Interviewer: The target is a DUF4440 domain-containing protein: MKRFAILFTVILAFTSTVQAQTTEDSVKITINQLFEGMKNADTVLLKSAFTDDPILQTVATNKKKQVYIKSDKFKDFVKFIGDQKVGEADERVEFETIRIDGPLAMVWAPYQFYYKGKFHHCGVNSFQLVRIDNNWKIQYLIDTRQKDCNK

The starting nanobody, numbered sequentially rather than by an antibody scheme, is: DVQLVESGGGLVQPGGSLRLSCAASGFTFSSYEMGWFRQAPGKEREFIGAIRRSADSIFYAVSEKGRFTISRDNSKNTLYLQMNSLRPEDTAVYYCAAVNSWFGVGDDFDYWGQGTLVTVSS

Predicted complex (target, then binder):
Amino acid sequence: MKRFAILFTVILAFTSTVQAQTTEDSVKITINQLFEGMKNADTVLLKSAFTDDPILQTVATNKKKQVYIKSDKFKDFVKFIGDQKVGEADERVEFETIRIDGPLAMVWAPYQFYYKGKFHHCGVNSFQLVRIDNNWKIQYLIDTRQKDCNK
Amino acid sequence: DVQLVESGGGLVQPGGSLRLSCAASGFTFSSYEMGWFRQAPGKEREFIGAIRRSADSIFYAVSEKGRFTISRDNSKNTLYLQMNSLRPEDTAVYYCAAVNSWFGVGDDFDYWGQGTLVTVSS
Repeated sequence: MKRFAILFTVILAFTSTVQAQTTEDSVKITINQLFEGMKNADTVLLKSAFTDDPILQTVATNKKKQVYIKSDKFKDFVKFIGDQKVGEADERVEFETIRIDGPLAMVWAPYQFYYKGKFHHCGVNSFQLVRIDNNWKIQYLIDTRQKDCNK
Repeated sequence: DVQLVESGGGLVQPGGSLRLSCAASGFTFSSYEMGWFRQAPGKEREFIGAIRRSADSIFYAVSEKGRFTISRDNSKNTLYLQMNSLRPEDTAVYYCAAVNSWFGVGDDFDYWGQGTLVTVSS
């Protein structure tokens, strides 16, 4: 009886220190897998954060101050990251807003991008995620970019 | 380490031609958009033109259209500027520039060469 009580106390202490995962935390895990994949040049981890054929876009401005959309192929992004050295592509985000409706999530995440140890640009990431087979996957990422944001 | 090294500058007479080269190293050249700029003495740096990764999209400044041709050879990691019908006002230091397509900000270029001097005089 005391041996079962000791084991039960250890199980309760272990379970009482484990923080419960929220649906928001599970969305953040997927997005953090993207940035860990980038930072570590880990294309397997990087790809695990996405659906099979995601949309990657940037809102850009030309020299005439006209806004346009720049689209990129996911396979080319994966290749670029795989060609980097560990630590070279370092994107740092804040999860400002997360909204979830069943298998759909959106995330508004301001970011700073560091390349080869130097600040490069900042902006906002706008993510759309879908829960497929109980896993959150990025289907759509569009961002903004600017250089005058850390000062 | 990213390096861009221009070459092919020199003295040329009006009406002559020059071909400038920009040798690139320290990055995956085929992942970068490339451009040419120039700076005449006492003037601001002037955009000449830019070329996309696949060499299928080239943009020229309106003033340089028809005399200058930009090309790239991704197998040699080299950007080119062919300048024809040169005029004294083309005298400048010519710079190549590069930006990665994946993290470029607007029309900005992140990396710059040291420049090569072109002098057009009789």

Designer: Every structure and binding effect here is a computer prediction, not a measurement.

Interviewer: How would you classify the variant taking the binder's phenylalanine 103 to tyrosine?

Designer: Affinity-reducing, by prediction, so the parent sequence stays. In CDR3, Phe103 nestles among the target's Phe80, Phe113, Tyr115 and His120. A hydroxyl may be unwelcome in that largely nonpolar patch, but the variant has no reliable modelled placement to show it.

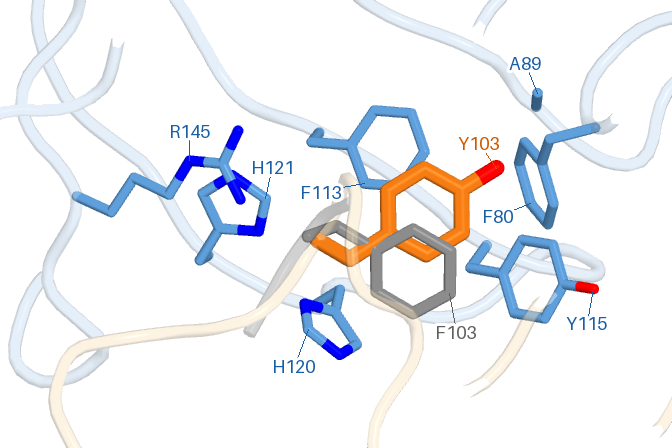
Phenylalanine 103 (gray) to tyrosine (orange), with target Phe80, Phe113, Tyr115 and His120 in blue. Dashes in these pictures mark polar contacts in a single prediction; the text follows the consensus of the predictions, so the two can differ.

Interviewer: Does valine 105 to leucine make a stronger or weaker binder?

Designer: Weaker, as modelled. This CDR3 valine rests against target His121, Arg145, Gln146 and Lys147. Leucine may be too long, though the variant's position on the target is uncertain.

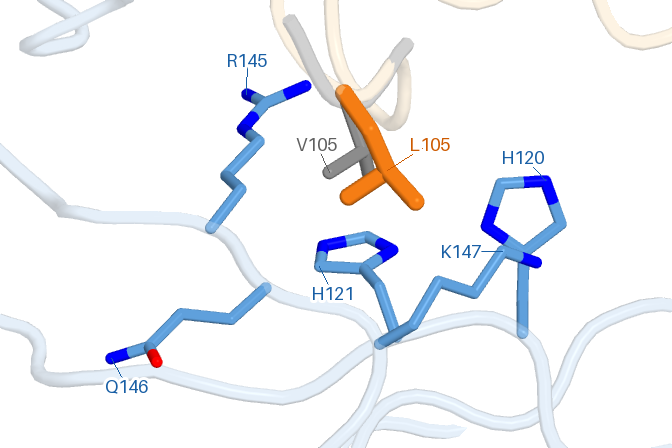
Valine 105 to leucine, with target His121, Arg145, Gln146 and Lys147.

Interviewer: Is aspartate 108 to glutamate enhancing, neutral or detrimental?

Designer: Neutral for predicted affinity, so aspartate stays. Either acid at this CDR3 position only grazes target Lys147.

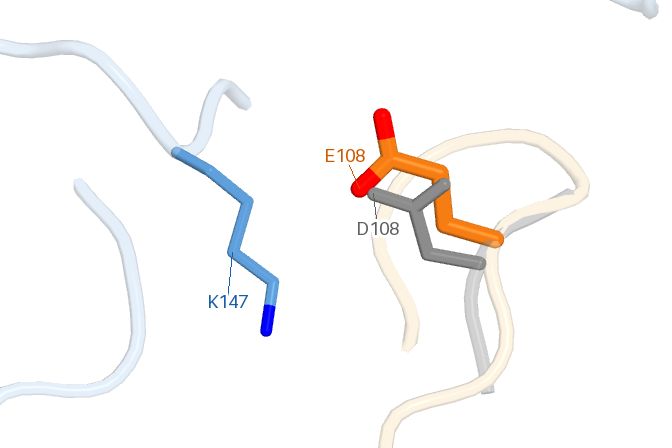
Aspartate 108 to glutamate, with target Lys147.

Interviewer: Would tryptophan 102 to phenylalanine help or hurt the interaction?

Designer: It is predicted to help, and joins the parent sequence. Both CDR3 residues lie against target Asp72, Asp76, Phe77 and Phe80, with a backbone hydrogen bond to Arg145. The smaller ring may fit more comfortably, although binder Phe103 loses contact with target His120 in this model.

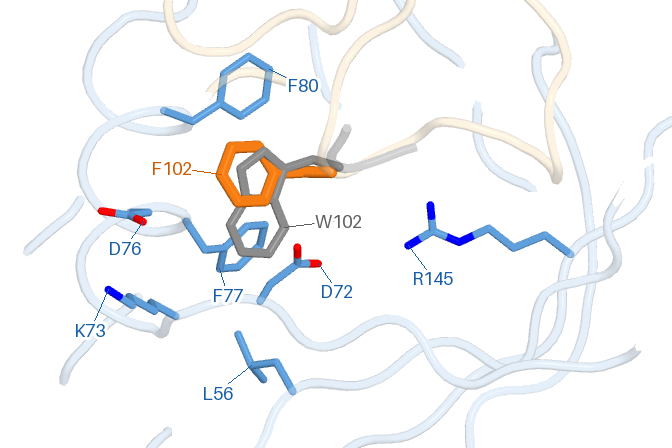
Tryptophan 102 to phenylalanine, with target Asp72, Asp76, Phe77 and Phe80.

Interviewer: Does aspartate 107 to serine help or hurt?

Designer: It hurts predicted binding. The CDR3 aspartate touches target Asn62 and Lys63 and hydrogen-bonds to the latter's backbone. Serine keeps only the packing with Lys63, and a new contact between binder Thr28 and target Asp83 apparently cannot compensate.

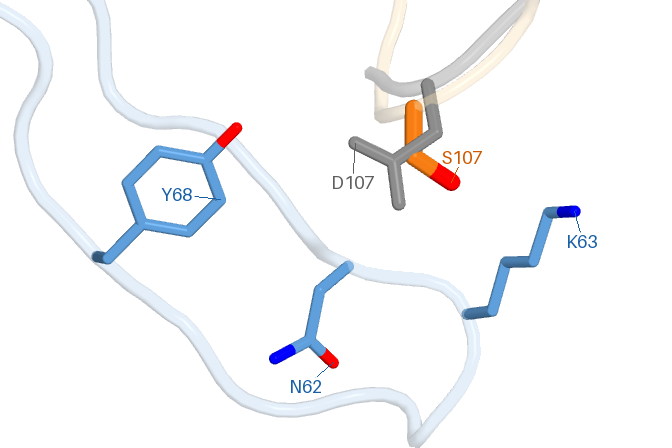
Aspartate 107 to serine, with target Asn62, Lys63 and Tyr68.

Interviewer: How would you classify the asparagine 100 to tryptophan variant?

Designer: Affinity-reducing, as computed. This CDR3 asparagine touches target Phe80, while tryptophan also reaches Gln84, Glu88, Ala89, Phe113 and Tyr115. However, binder Phe103 loses target Tyr115, and binder Arg53 trades its salt bridge with target Asp76 for one with Asp83. The added bulk may displace better interactions.

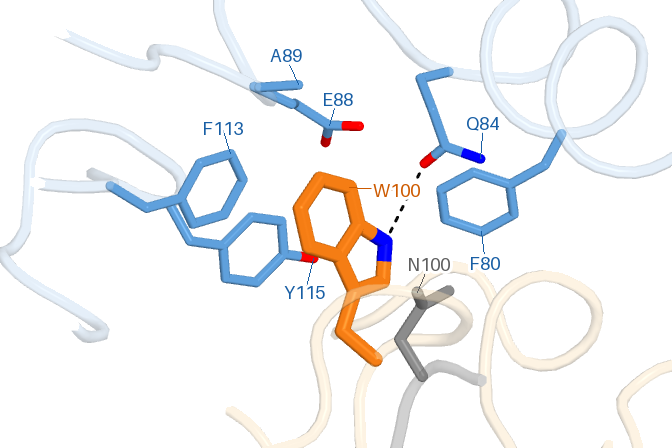
Asparagine 100 to tryptophan, with target Phe80, Gln84, Phe113 and Tyr115.

Interviewer: Take serine 31 to asparagine, serine 57 to asparagine and glycine 104 to alanine together. Stronger or weaker?

Designer: Stronger, by prediction, and all three carry forward. Position 31 in CDR1 gives up target Phe80, position 57 in CDR2 still has no lasting contact, and position 104 in CDR3 keeps its backbone hydrogen bond to target Arg145. Binder Phe47 and Phe59 gain contacts along the target's Asn62 to Lys64 stretch. No single mutation can take the credit.

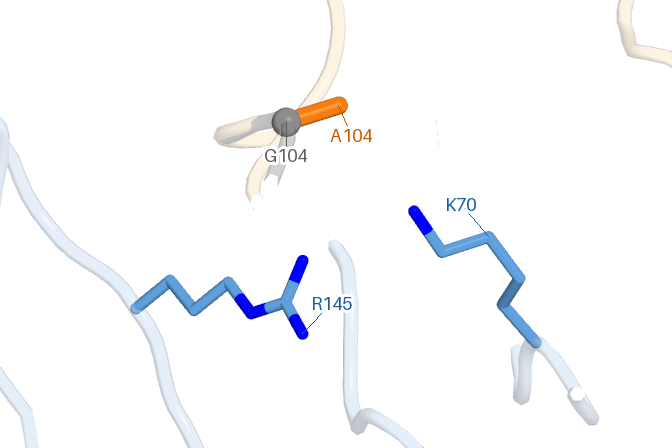
Glycine 104 to alanine, with target Lys70 and Arg145.

Interviewer: What is the effect of phenylalanine 103 to histidine on affinity?

Designer: Strongly detrimental, as modelled. Histidine gains a hydrogen bond to target His120 but loses Phe80. As with tyrosine, polarity seems poorly tolerated here.

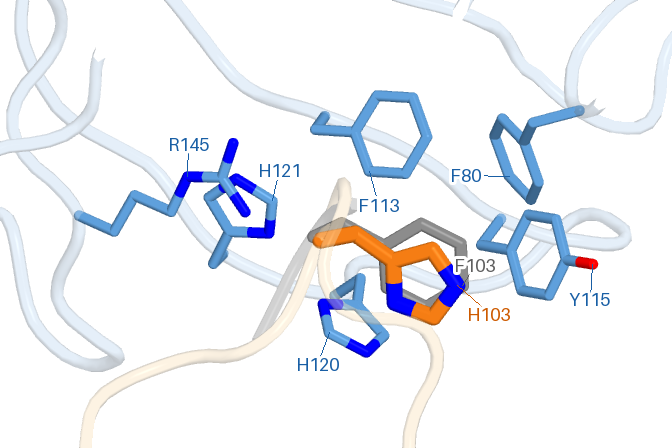
Phenylalanine 103 to histidine, with target Phe80, Phe113, Tyr115 and His120.

Interviewer: Would combining asparagine 100 to threonine, phenylalanine 102 to leucine and phenylalanine 103 to glycine help or hurt?

Designer: It is predicted to hurt badly, and the binder shifts. Its Thr100 adds target Tyr115, its Leu102 exchanges target Asp72 and Asp76 for Phe113, and its Gly103 hardly reaches anything. Losing the side chain at 103 is a plausible cause, but this variant doesn't isolate it.

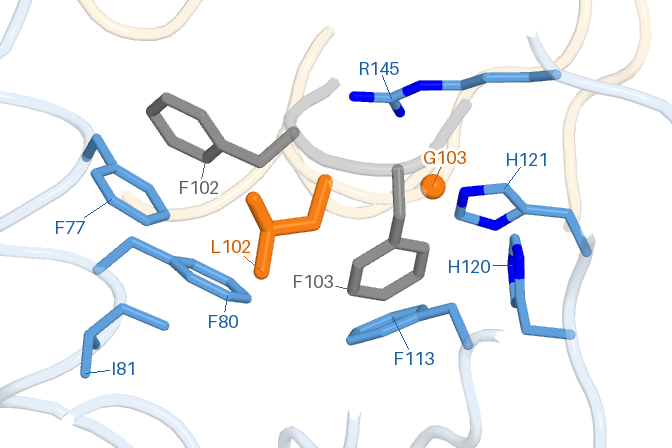
Phenylalanine 102 to leucine and phenylalanine 103 to glycine, with target Phe77, Phe80, Phe113 and His120.

Interviewer: Does serine 101 to arginine help or hurt?

Designer: It hurts computed binding. This CDR3 serine makes a backbone hydrogen bond to target Lys70. Arginine instead bonds to the backbone of target Ser71 and pairs with Asp72, while binder Glu33 loses its salt bridge to target Lys70. Releasing that lysine may cost more than the new pairing returns.

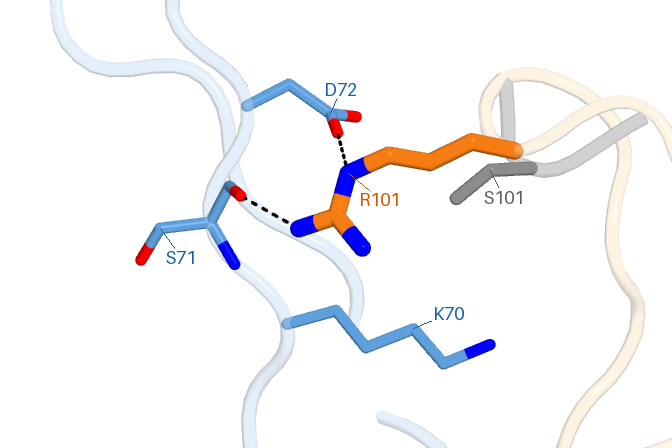
Serine 101 to arginine, with target Lys70, Ser71 and Asp72.

Interviewer: How would you classify the glycine 106 to serine variant?

Designer: Neutral, by prediction, so glycine stays. It skims target Thr61 and Tyr68 from CDR3. Serine adds a hydrogen bond to Thr61, perhaps offset by binder Asp107 losing target Asn62.

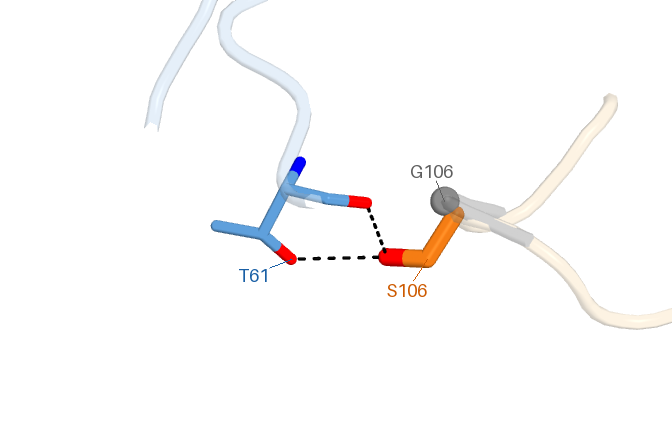
Glycine 106 to serine, with target Thr61.

Interviewer: Is the variant with phenylalanine 103 to isoleucine, aspartate 107 to serine and aspartate 110 to glutamate stronger or weaker than the parent sequence?

Designer: Far weaker, as modelled. Isoleucine keeps phenylalanine's partners, while serine, already unfavorable alone, hydrogen-bonds to target Lys63 without aspartate's packing. Position 110, also in CDR3, abandons target His120 and Lys147 for a salt bridge with Lys116. The blame cannot be divided among them.

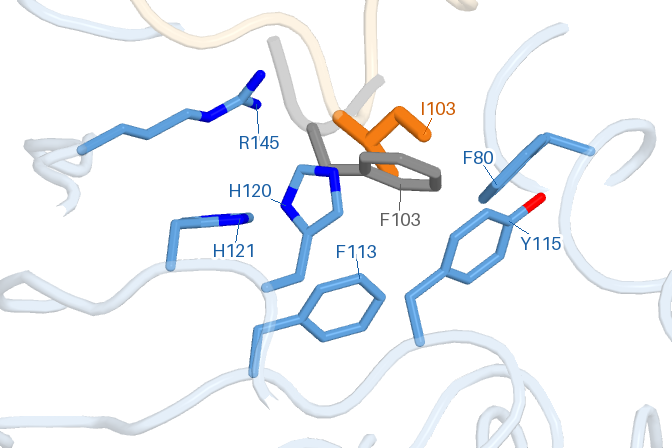
Phenylalanine 103 to isoleucine, with target Phe80, Phe113, Tyr115 and His120.

Interviewer: And asparagine 57 to serine, asparagine 100 to serine and aspartate 110 to threonine: enhancing, neutral or detrimental?

Designer: Very detrimental to predicted affinity. Binder position 57 remains unengaged, and position 100 still meets target Phe80. Threonine loses aspartate's hydrogen bond to target His120 and salt bridge with Lys147. That lost charge may matter, though the serines could contribute too.

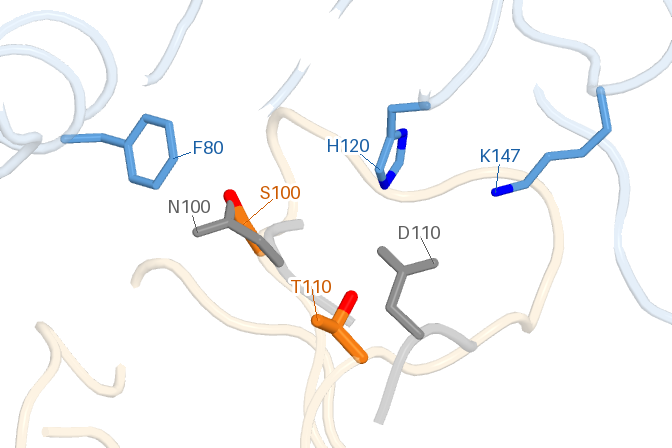
Aspartate 110 to threonine and asparagine 100 to serine, with target Phe80, His120 and Lys147.

Interviewer: Would phenylalanine 103 to leucine help or hurt the interaction?

Designer: It is expected to help, and enters the parent sequence. Leucine meets the same target residues, Phe80, Phe113, Tyr115 and His120, suggesting that the patch needs nonpolar bulk but not necessarily a ring. Elsewhere, binder Arg52 settles against target Tyr68 and binder Asp108 pairs with target Lys147, while binder Asp110 loses its hydrogen bond to target His120.

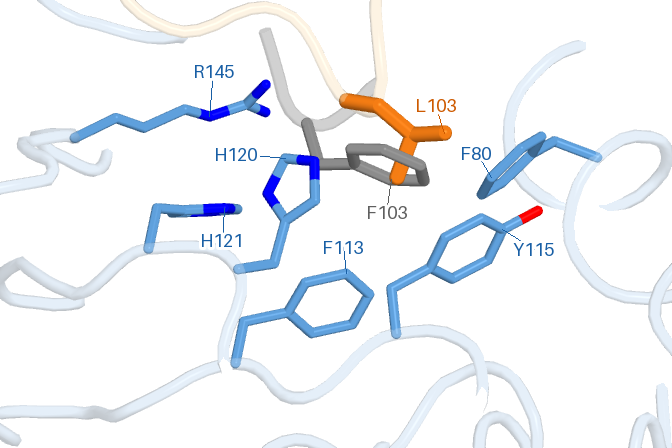
Phenylalanine 103 to leucine, with target Phe80, Phe113, Tyr115 and His120.

Interviewer: Does alanine 104 to tryptophan help or hurt?

Designer: It hurts modelled binding severely. Tryptophan leans on target Lys70, but binder positions 101 and 104 both lose backbone hydrogen bonds to target Arg145, as does binder Tyr60 to target Lys64. A small residue probably lets the loop lie close enough to make them.

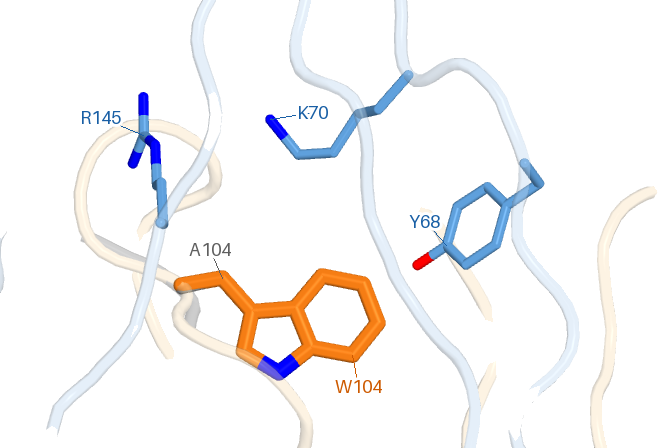
Alanine 104 to tryptophan, with target Tyr68, Lys70 and Arg145.

Interviewer: How would you classify the variant with arginine 52 to glutamate, arginine 53 to histidine and phenylalanine 102 to tryptophan?

Designer: Sharply affinity-reducing, by prediction. In CDR2, position 52 leaves target Tyr68 for Lys70, and position 53 swaps salt bridges with target Asp72 and Asp76 for hydrogen bonds. Tryptophan, the less favored ring earlier, gains target Leu56 but loses Asp76. Any of the three may contribute.

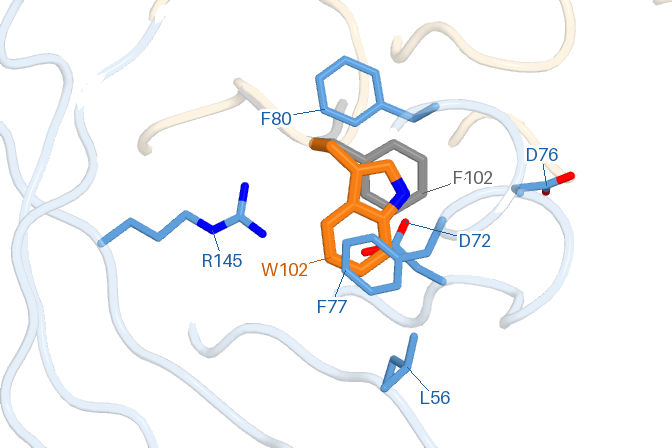
Phenylalanine 102 to tryptophan, with target Leu56, Asp72, Asp76, Phe77 and Phe80.

Interviewer: Does arginine 52 to glutamine give a stronger or weaker binder?

Designer: Weaker, as computed. Arginine lies against target Tyr68 and hydrogen-bonds to it, whereas glutamine touches Lys70 instead. Binder Phe47 and Phe59 also lose target Lys63, so arginine may help seat this side of the interface.

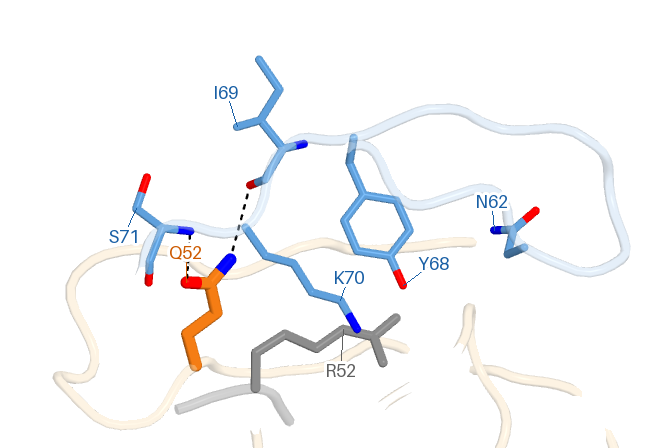
Arginine 52 to glutamine, with target Tyr68 and Lys70.

Interviewer: Is glutamate 33 to arginine enhancing, neutral or detrimental?

Designer: Highly detrimental, by prediction. This CDR1 glutamate forms a salt bridge with target Lys70, which arginine scarcely contacts, probably because like charges repel. Binder Arg52 also loses its hydrogen bond to target Tyr68, and binder Arg53 its pairing with target Asp72.

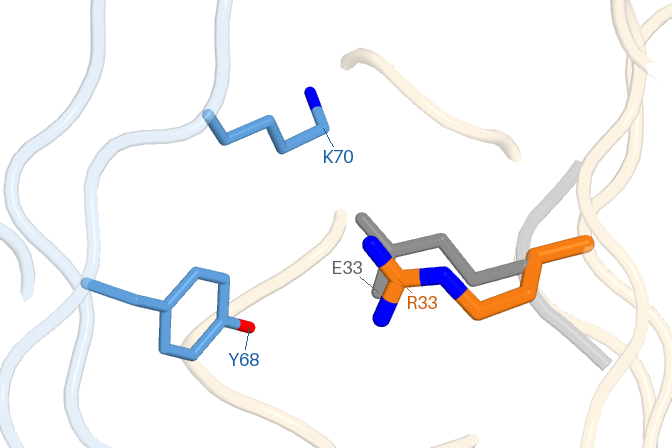
Glutamate 33 to arginine, with target Tyr68 and Lys70.

Interviewer: Which design comes out best overall?

Designer: The one carrying serine 31 to asparagine, serine 57 to asparagine, tryptophan 102 to phenylalanine, phenylalanine 103 to leucine and glycine 104 to alanine: DVQLVESGGGLVQPGGSLRLSCAASGFTFSNYEMGWFRQAPGKEREFIGAIRRSADNIFYAVSEKGRFTISRDNSKNTLYLQMNSLRPEDTAVYYCAAVNSFLAVGDDFDYWGQGTLVTVSS

It is predicted to bind far better than the start, with moderate confidence in its modelled interface.

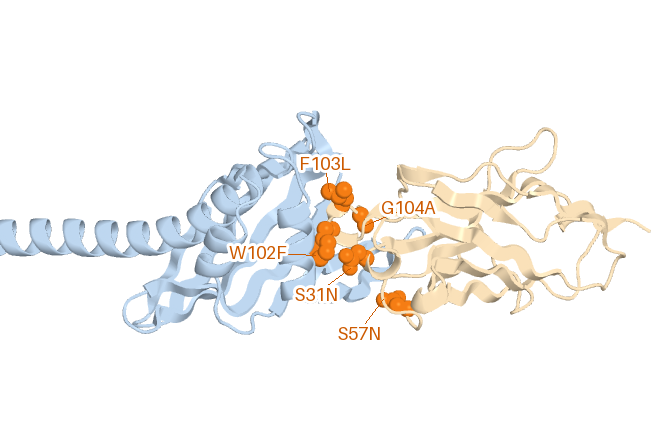
The final complex, with the target pale blue, the binder pale orange and the mutated side chains as orange spheres.

Interviewer: What does this target want from a binder?

Designer: The predictions favor a nonpolar CDR3 core, with Phe102 against target Phe77 and Phe80, and Leu103 against target Phe80, Phe113, Tyr115 and His120. Beside it, they favor serine at 101 and a small residue at 104, preserving backbone hydrogen bonds to target Arg145, and valine at 105.

Around that core they favor complementary charged and polar partners: binder Glu33 with target Lys70, binder Arg53 with target Asp72 and Asp76, binder Arg52 with target Tyr68, and binder Asp107 and Asp108 with target Lys63, the latter also reaching Lys147. The case for binder Asp110 is less certain, resting on combined mutations.

They disfavor polar side chains at binder position 103, tryptophan at 100 or 104, and arginine at 33 or 101. Extra contacts seem to bring no predicted gain when they displace the interactions that seat the loops.